Side-chain substitutions in a minibinder against 3-hydroxyanthranilate 3,4-dioxygenase

The starting design was a 92-residue, three-helix minibinder modelled against a bilaterian 3-hydroxyanthranilate 3,4-dioxygenase. All structures and binding effects described here were computed, not measured in a laboratory.

Target sequence: MERCVRVKSWVEENRASFQPPVCNKLMHQEQLKIMFVGGPNTRKDYHIEEGEEVFYQLEGDMVLRVLEQGEHRDVVIRQGEIFLLPARVPHSPQRFANTMGLVIERRRMETELDGLRYYVGDTEDVLFEKWFHCKDLGTQLAPIIQESSPTDKAAAKARDRM

Starting binder: GPLTPEEEREMKRLTQEVLDEIREILGKEHREKLKAEGYSDEDVEEKTEDYKDFLEGLFQEYIEELFEWFEENYTIEELKELIEALKRWRNR

Predicted structure:
């Protein structure tokens, strides 16, 4: 059983991890992923997943863009507020400088796919989308790596794991 | 053994560089596909930038899974070699 973690201390110890280009750090990742996310990071892509997600803002505000019943909507989550995002709602987090959020989601079942989607402007028309199991993304990159360097020992090693 | 905190940071930095090179390679391939389909030069550039932005979003959304995958499959030195190979491939 792991020890209790003082969140403020942990965030301060890891503050460098919350800056661009990667603004997040996992605290726990077994059945539940418990992740802290900074900014700035404003995104056009929407994420769709089978599980619910919890958003809680420790420092400053964020905006979660969602597509619900055919309508793009902004959910403002203020410091100290918590929001439960329902399953399969397309969402796009907008995060700002000097903010800190907590995100909780569950581990995917082997049969579950995540979707990532780009819409045409503020319409429901899909410009790009990709559906995949979240742990398979690296494996899907391996063929590109091998084609780029067919004699690369590292690329051959990655293929052997496929 | 397990990576030191400094080595872990270096692995993540190198992984990000690998992903940046892959995104550029895929962008170049997408651009050539669009040219072959007869899109104007302006449309080709706009559509290619949209595609590369989509790839960046994809990689950033799943960055922790990608860090884990690269850490399991590559050493720091192997990532450095891979980056050089990807750069050569991109520039050919």
């Amino acid at each position: 059983m792991e020890r209790c973690v003082r969140v403020k201390s942990w965030v301060e110890e890891n503050r460098a991890s919350f800056q661009p280009p990667v603004c997040n750090k996992l605290m726990h990742q077994e059945q539940l992923k418990i992740m802290f996310v900074g900014g700035p990071n404003t995104r056009k892509d929407y994420h769709i997943e089978e599980g619910e997600e919890v958003f809680y803002q420790l420092e400053g505000d964020m905006v979660l863009r969602v597509l619900e019943q055919g309508e793009h909507r902004d959910v403002v989550i203020r410091q100290g507020e918590i929001f439960l995002l329902p399953a399969r709602v397309p969402h796009s987090p907008q995060r700002f400088a000097n903010t800190m959020g907590l995100v909780i989601e569950r581990r995917r079942m082997e049969t579950e796919l995540d979707g990532l989607r780009y819409y045409v402007g503020d319409t429901e028309d899909v410009l790009f989308e990709k559906w995949f199991h979240c742990k398979d993304l690296g494996t899907q990159l391996a063929p590109i790596i091998q084609e780029s360097s067919p004699t690369d020992k590292a690329a051959a090693k990655a293929r052997d794991r496929m | 053994g397990p990576l030191t905190p400094e080595e872990e940071r270096e692995m993540k930095r190198l992984t990000q560089e690998v992903l940046d090179e892959i995104r550029e390679i895929l962008g170049k391939e997408h651009r050539e596909k669009l040219k072959a389909e007869g899109y104007s030069d302006e449309d080709v550039e706009e559509k290619t930038e949209d595609y590369k932005d989509f790839l960046e979003g994809l990689f950033q959304e799943y960055i922790e899974e990608l860090f884990e995958w690269f850490e399991e499959n590559y050493t720091i030195e192997e990532l450095k070699e891979l980056i050089e190979a990807l750069k050569r491939w991109r520039n050919r």

Binder helix 2 supplied most of the interface, lying across the target's strands and reaching its helical surface around Leu137 to Ile145. Helices 1 and 3 added flanking contacts. Below, residues belong to the binder unless assigned to the target, and "the parent" means the best design at that point.

1. Combining p.Ile25Leu, p.Phe54Asn and p.Ile63Leu weakened the modelled interaction. Phe54, in helix 2, had rested on target strand residues Leu116, Arg117, Tyr118, Phe128 and Glu129. Small, polar asparagine probably covered that patch poorly, but the variant could not be placed reliably, and the three effects were inseparable.

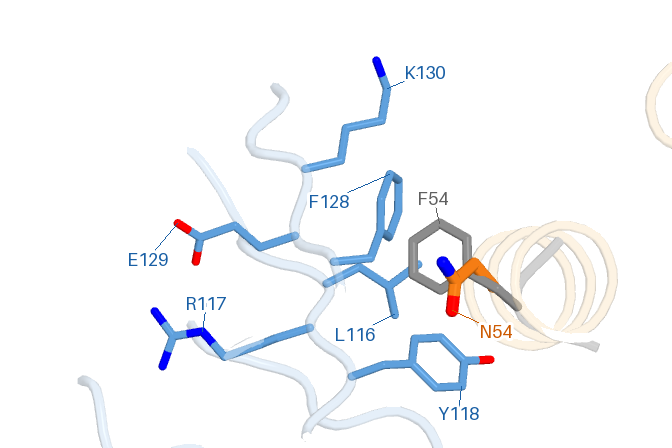
Position 54 in p.Phe54Asn, with the old side chain gray, the new one orange, and target residues including Leu116, Tyr118 and Phe128 blue. The close-ups each come from a single predicted structure, whose polar contacts are dashed; the text counts only contacts that most of the models share.

2. The substitution p.Glu64Asn gave a predicted gain and was carried forward. This helix 2 position kept its contact with target Leu26 and added a hydrogen bond to target Asn24. The shorter, neutral amide seemed to suit that neighbour, outweighing a lost backbone hydrogen bond between Glu72 and target Arg161.

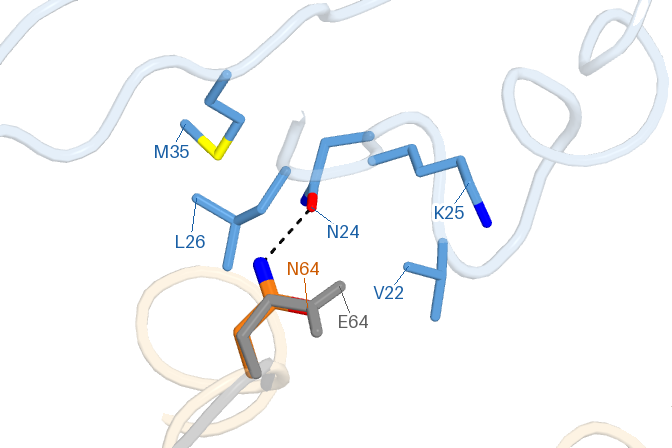
The p.Glu64Asn site beside target Asn24 and Leu26.

3. With p.Leu26Trp, p.Phe54Arg and p.Glu61Tyr, predicted affinity decreased. In the parent, Leu26 touched target Ile144, while Glu61 formed a salt bridge with target Arg43 and a hydrogen bond with target His47. No dependable pose emerged, leaving added bulk, the missing carboxylate and a charge at position 54 all plausible causes.

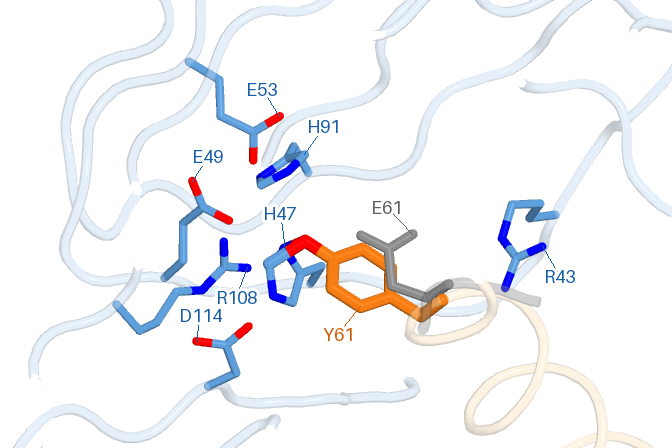
A view of p.Glu61Tyr with target Arg43, His47 and Asp114.

4. On its own, p.Leu66Ile was inferior by the score. Both isomers contacted target Leu137 from helix 2, but nearby Trp69 lost its hydrogen bond to target Thr139. Branching closer to the backbone may have nudged the local fit.

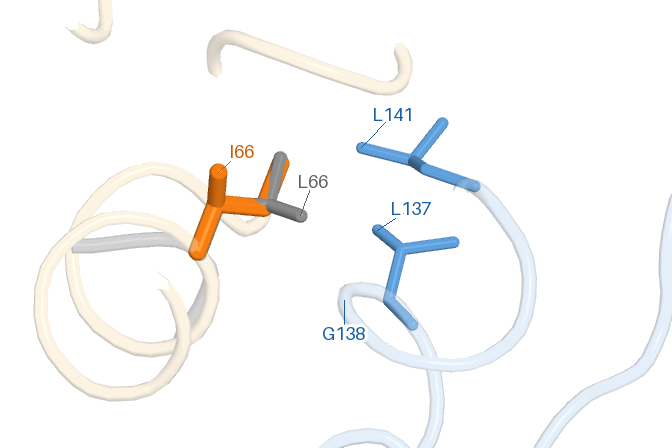
Target Leu137, Gly138 and Leu141 around p.Leu66Ile.

5. A large predicted loss followed p.Tyr74Ala. Tyr74, in the loop between helices 2 and 3, had leaned against target Ala154, and the variant's placement was uncertain. That modest contact hardly explained so large an effect; perhaps the ring also braced the binder itself.

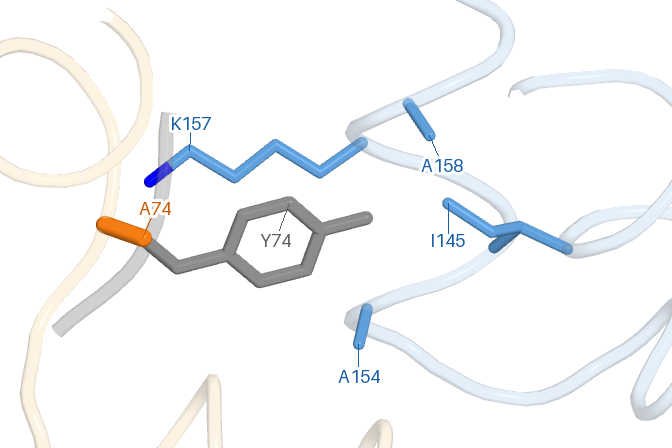
The p.Tyr74Ala variant laid onto the parent's pose, near target Ile145, Ala154 and Ala158.

6. Pairing p.Phe54Leu with p.Glu78Trp made the modelled interaction weaker. The pair removed both the ring over the target's strands and the helix 3 carboxylate that paired with target Lys157. Without a trustworthy pose, neither could be singled out.

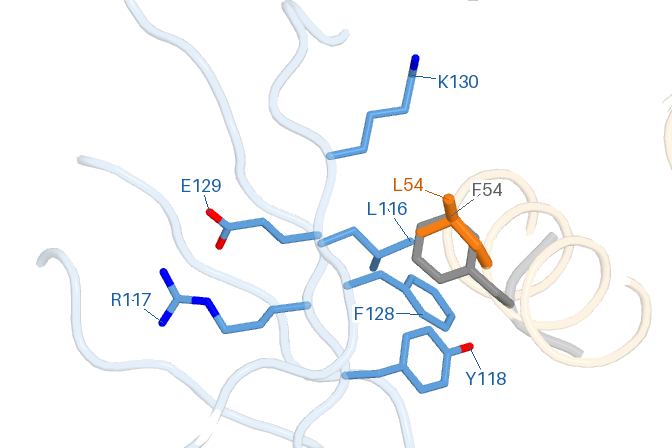
The p.Phe54Leu site with target Leu116, Tyr118 and Phe128.

7. The variant carrying p.Phe54His and p.Glu61Tyr showed a predicted loss. Histidine offered the strand patch a smaller, more polar ring, and tyrosine could not reproduce the salt bridge to target Arg43. Either might have mattered, but the new contacts were unresolved.

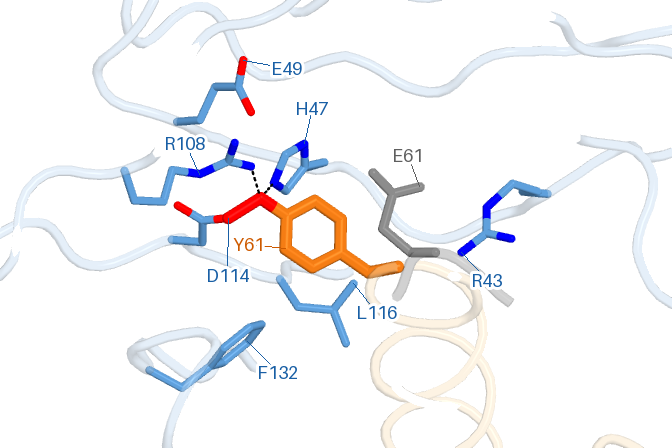
Target Arg43, His47, Leu116 and Phe132 around p.Glu61Tyr.

8. Together, p.Gln60Arg and p.Trp89Arg left predicted affinity about unchanged, so the parent stayed. Where Gln60 had only grazed the surface, Arg60 hydrogen-bonded to target Asn41 and the backbone of target Pro21. In helix 3, Trp89 had lain against target Glu147 and Ser148; Arg89 formed a salt bridge with the former and hydrogen bonds to the latter and the target's Ile144 backbone. The cost of stripping water from charged groups may have cancelled these additions.

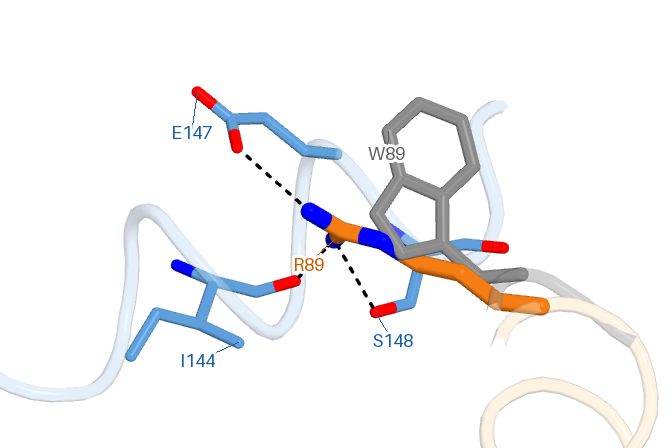
A view of p.Trp89Arg with target Ile144, Glu147 and Ser148.

9. Predicted affinity decreased with p.Phe54Leu plus p.Glu78Asp. Leu54 still met target Leu116 and Phe128 and reached target Lys130, but left target Arg117, Tyr118 and Glu129 behind. Asp78 kept the salt bridge to target Lys157 and added another to target Lys153. Reduced coverage of the strands therefore seemed the likelier cause, although contacts shifted elsewhere too.

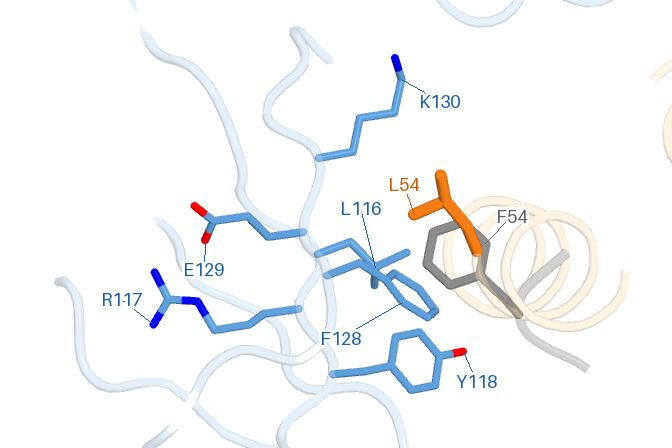
Target Leu116, Phe128 and Lys130 beside p.Phe54Leu.

10. The combination of p.Phe59Ala, p.Glu61Asp and p.Phe67Asp was far inferior by the score. In helix 2, Phe59 had covered target Leu141, and Phe67 target Val22. Removing both rings and shortening the acid that reached target Arg43 could have undermined several patches at once, though there was no credible pose to inspect.

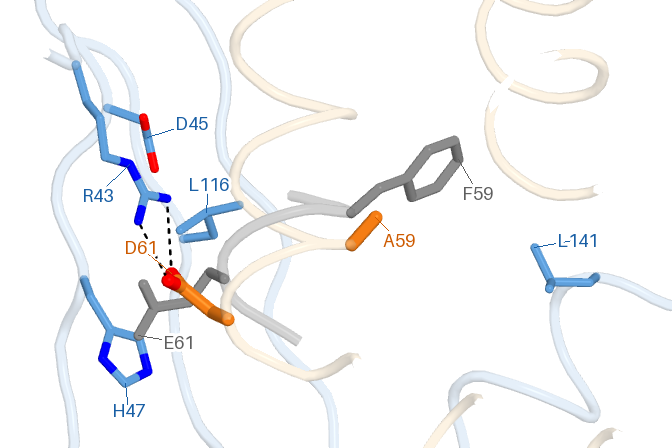
The p.Glu61Asp and p.Phe59Ala sites with target Arg43, His47 and Leu141.

11. With p.Glu61His and p.Trp89Thr, the modelled interaction held roughly steady, and neither was kept. His61 retained a hydrogen bond to target His47, losing both the attraction to target Arg43 and the likely repulsion from target Asp45. Thr89 exchanged tryptophan's packing for a hydrogen bond to target Ser148. These trades may have balanced out.

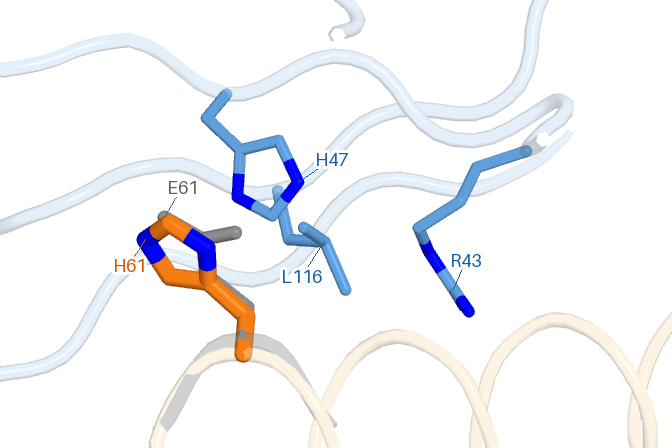
A view of p.Glu61His with target Arg43, His47 and Leu116.

12. Introducing p.Leu26Tyr, p.Asp53Trp and p.Phe54Asn sharply decreased predicted affinity. Asp53 had sat against target Tyr118, next to Phe54. Crowding one position while shrinking its neighbour may have spoiled the fit over the strands, but the binder's placement was too uncertain to tell.

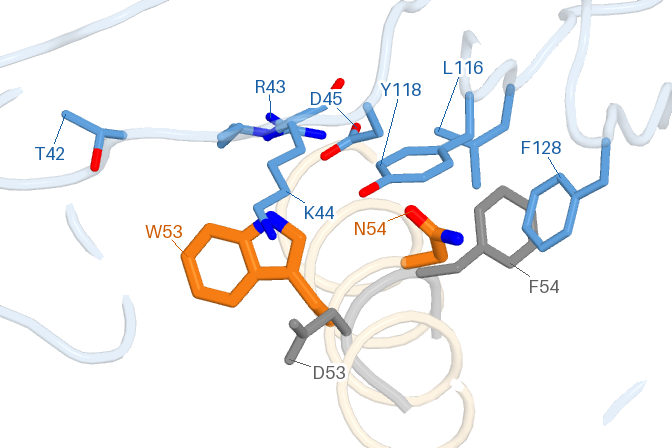
Target Arg43, Tyr118 and Phe128 around p.Phe54Asn and p.Asp53Trp.

13. The modelled interaction became much weaker with p.Trp69Asp alone. From helix 2, the indole had covered target Gly138 and Thr139 and hydrogen-bonded to the latter. No reliable pose remained. Glycine leaves room for a broad ring on a helix surface, and a short, charged aspartate presumably could not fill it.

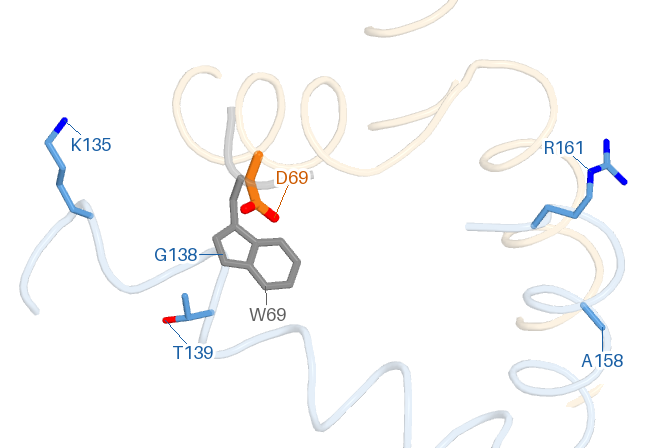
The p.Trp69Asp site beside target Gly138 and Thr139.

14. A large predicted gain came from p.Leu58Met with p.Leu82Ile, and both entered the parent. Each kept its partners: target Leu116, Lys130, Phe132 and Leu137 for Met58 in helix 2, and target Ile145 for Ile82 in helix 3. Trp69 also regained contact with target Ala142. Such similar contacts explained little. Flexible methionine or branched isoleucine may have fitted more snugly, but neither was tried alone.

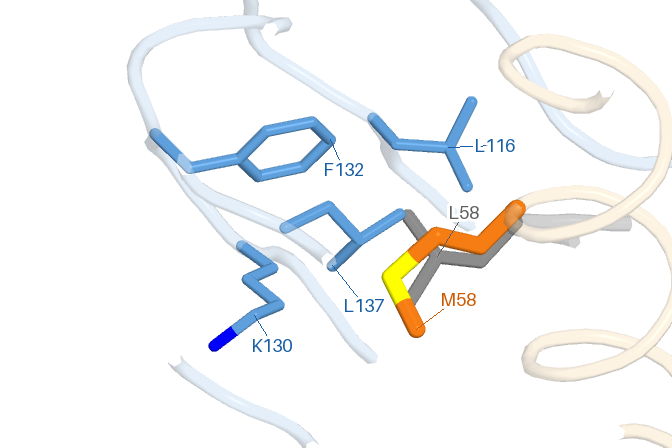
A view of p.Leu58Met among target Leu116, Lys130, Phe132 and Leu137.

15. The helix 1 set p.Gln16Leu, p.Leu26Tyr and p.His30Phe was superior by the score and became the parent. Leu16 settled against target Val22 and Phe30 against target Phe128, which their polar predecessors had only brushed. Tyr26 kept the contact with target Ile144. Broader hydrophobic coverage plausibly outweighed losses elsewhere, including Glu78's salt bridge to target Lys157. Tyr26 had also appeared in variant 12, a reminder that a combined result cannot judge each member.

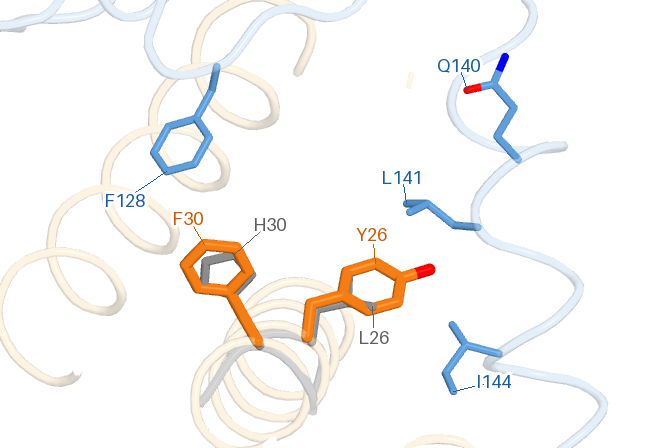
The p.Leu26Tyr and p.His30Phe sites with target Phe128, Leu141 and Ile144.

16. Predicted affinity decreased steeply with p.Asp53Pro. In this parent, Asp53 made a salt bridge and a backbone hydrogen bond with target Arg43, plus a hydrogen bond to target Tyr118. Proline merely touched that tyrosine, and Gly57 and Glu61 engaged the arginine instead. The lost polar bonds probably contributed, as might strain in helix 2, since proline lacks a backbone NH.

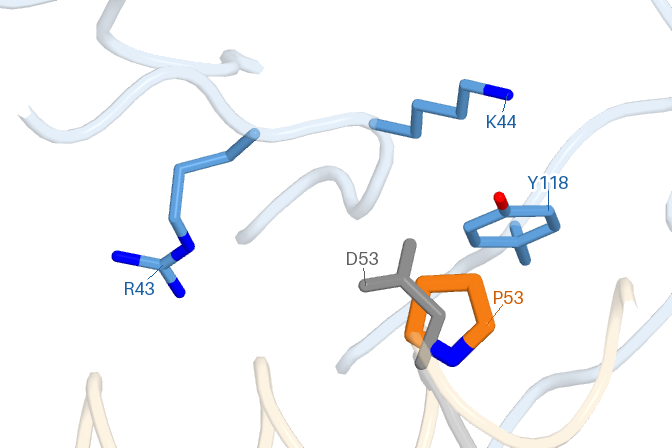
Target Arg43, Lys44 and Tyr118 around p.Asp53Pro.

The best design overall was variant 15, which had a confidently predicted interface and was far superior to the start by the score. It carried p.Gln16Leu, p.Leu26Tyr, p.His30Phe, p.Leu58Met, p.Glu64Asn and p.Leu82Ile.

Final binder: GPLTPEEEREMKRLTLEVLDEIREIYGKEFREKLKAEGYSDEDVEEKTEDYKDFLEGMFQEYINELFEWFEENYTIEELKEIIEALKRWRNR

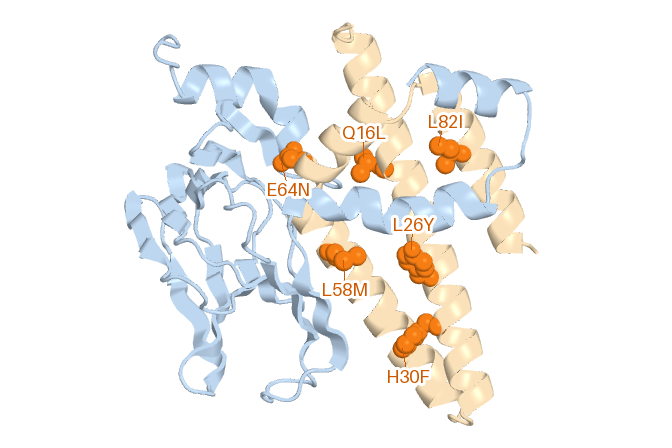
The final complex, with the target pale blue, the binder pale orange and side chains that differ from the start as orange spheres.

For this target, the predictions favored a broad hydrophobic face with polar contacts along its edge. Helix 2 carried it: Phe54 over the target's strands, Met58 between target Phe132 and Leu137, leucine rather than isoleucine at 66, and Trp69 over target Gly138. Met58 was favored together with Ile82, as were Leu16, Tyr26 and Phe30 as a group. At the edge, the predictions preferred a short amide at 64 and retaining Asp53 near target Arg43, while positions 60, 61 and 89 accepted some polar alternatives without benefit.

The clearest things to avoid, by the same predictions, were alanine at 74, aspartate at 69 and proline at 53. Every variant lacking Phe54 also fell behind, as did the one lacking Phe59 and Phe67, so keeping those rings looked prudent, although none was replaced in isolation.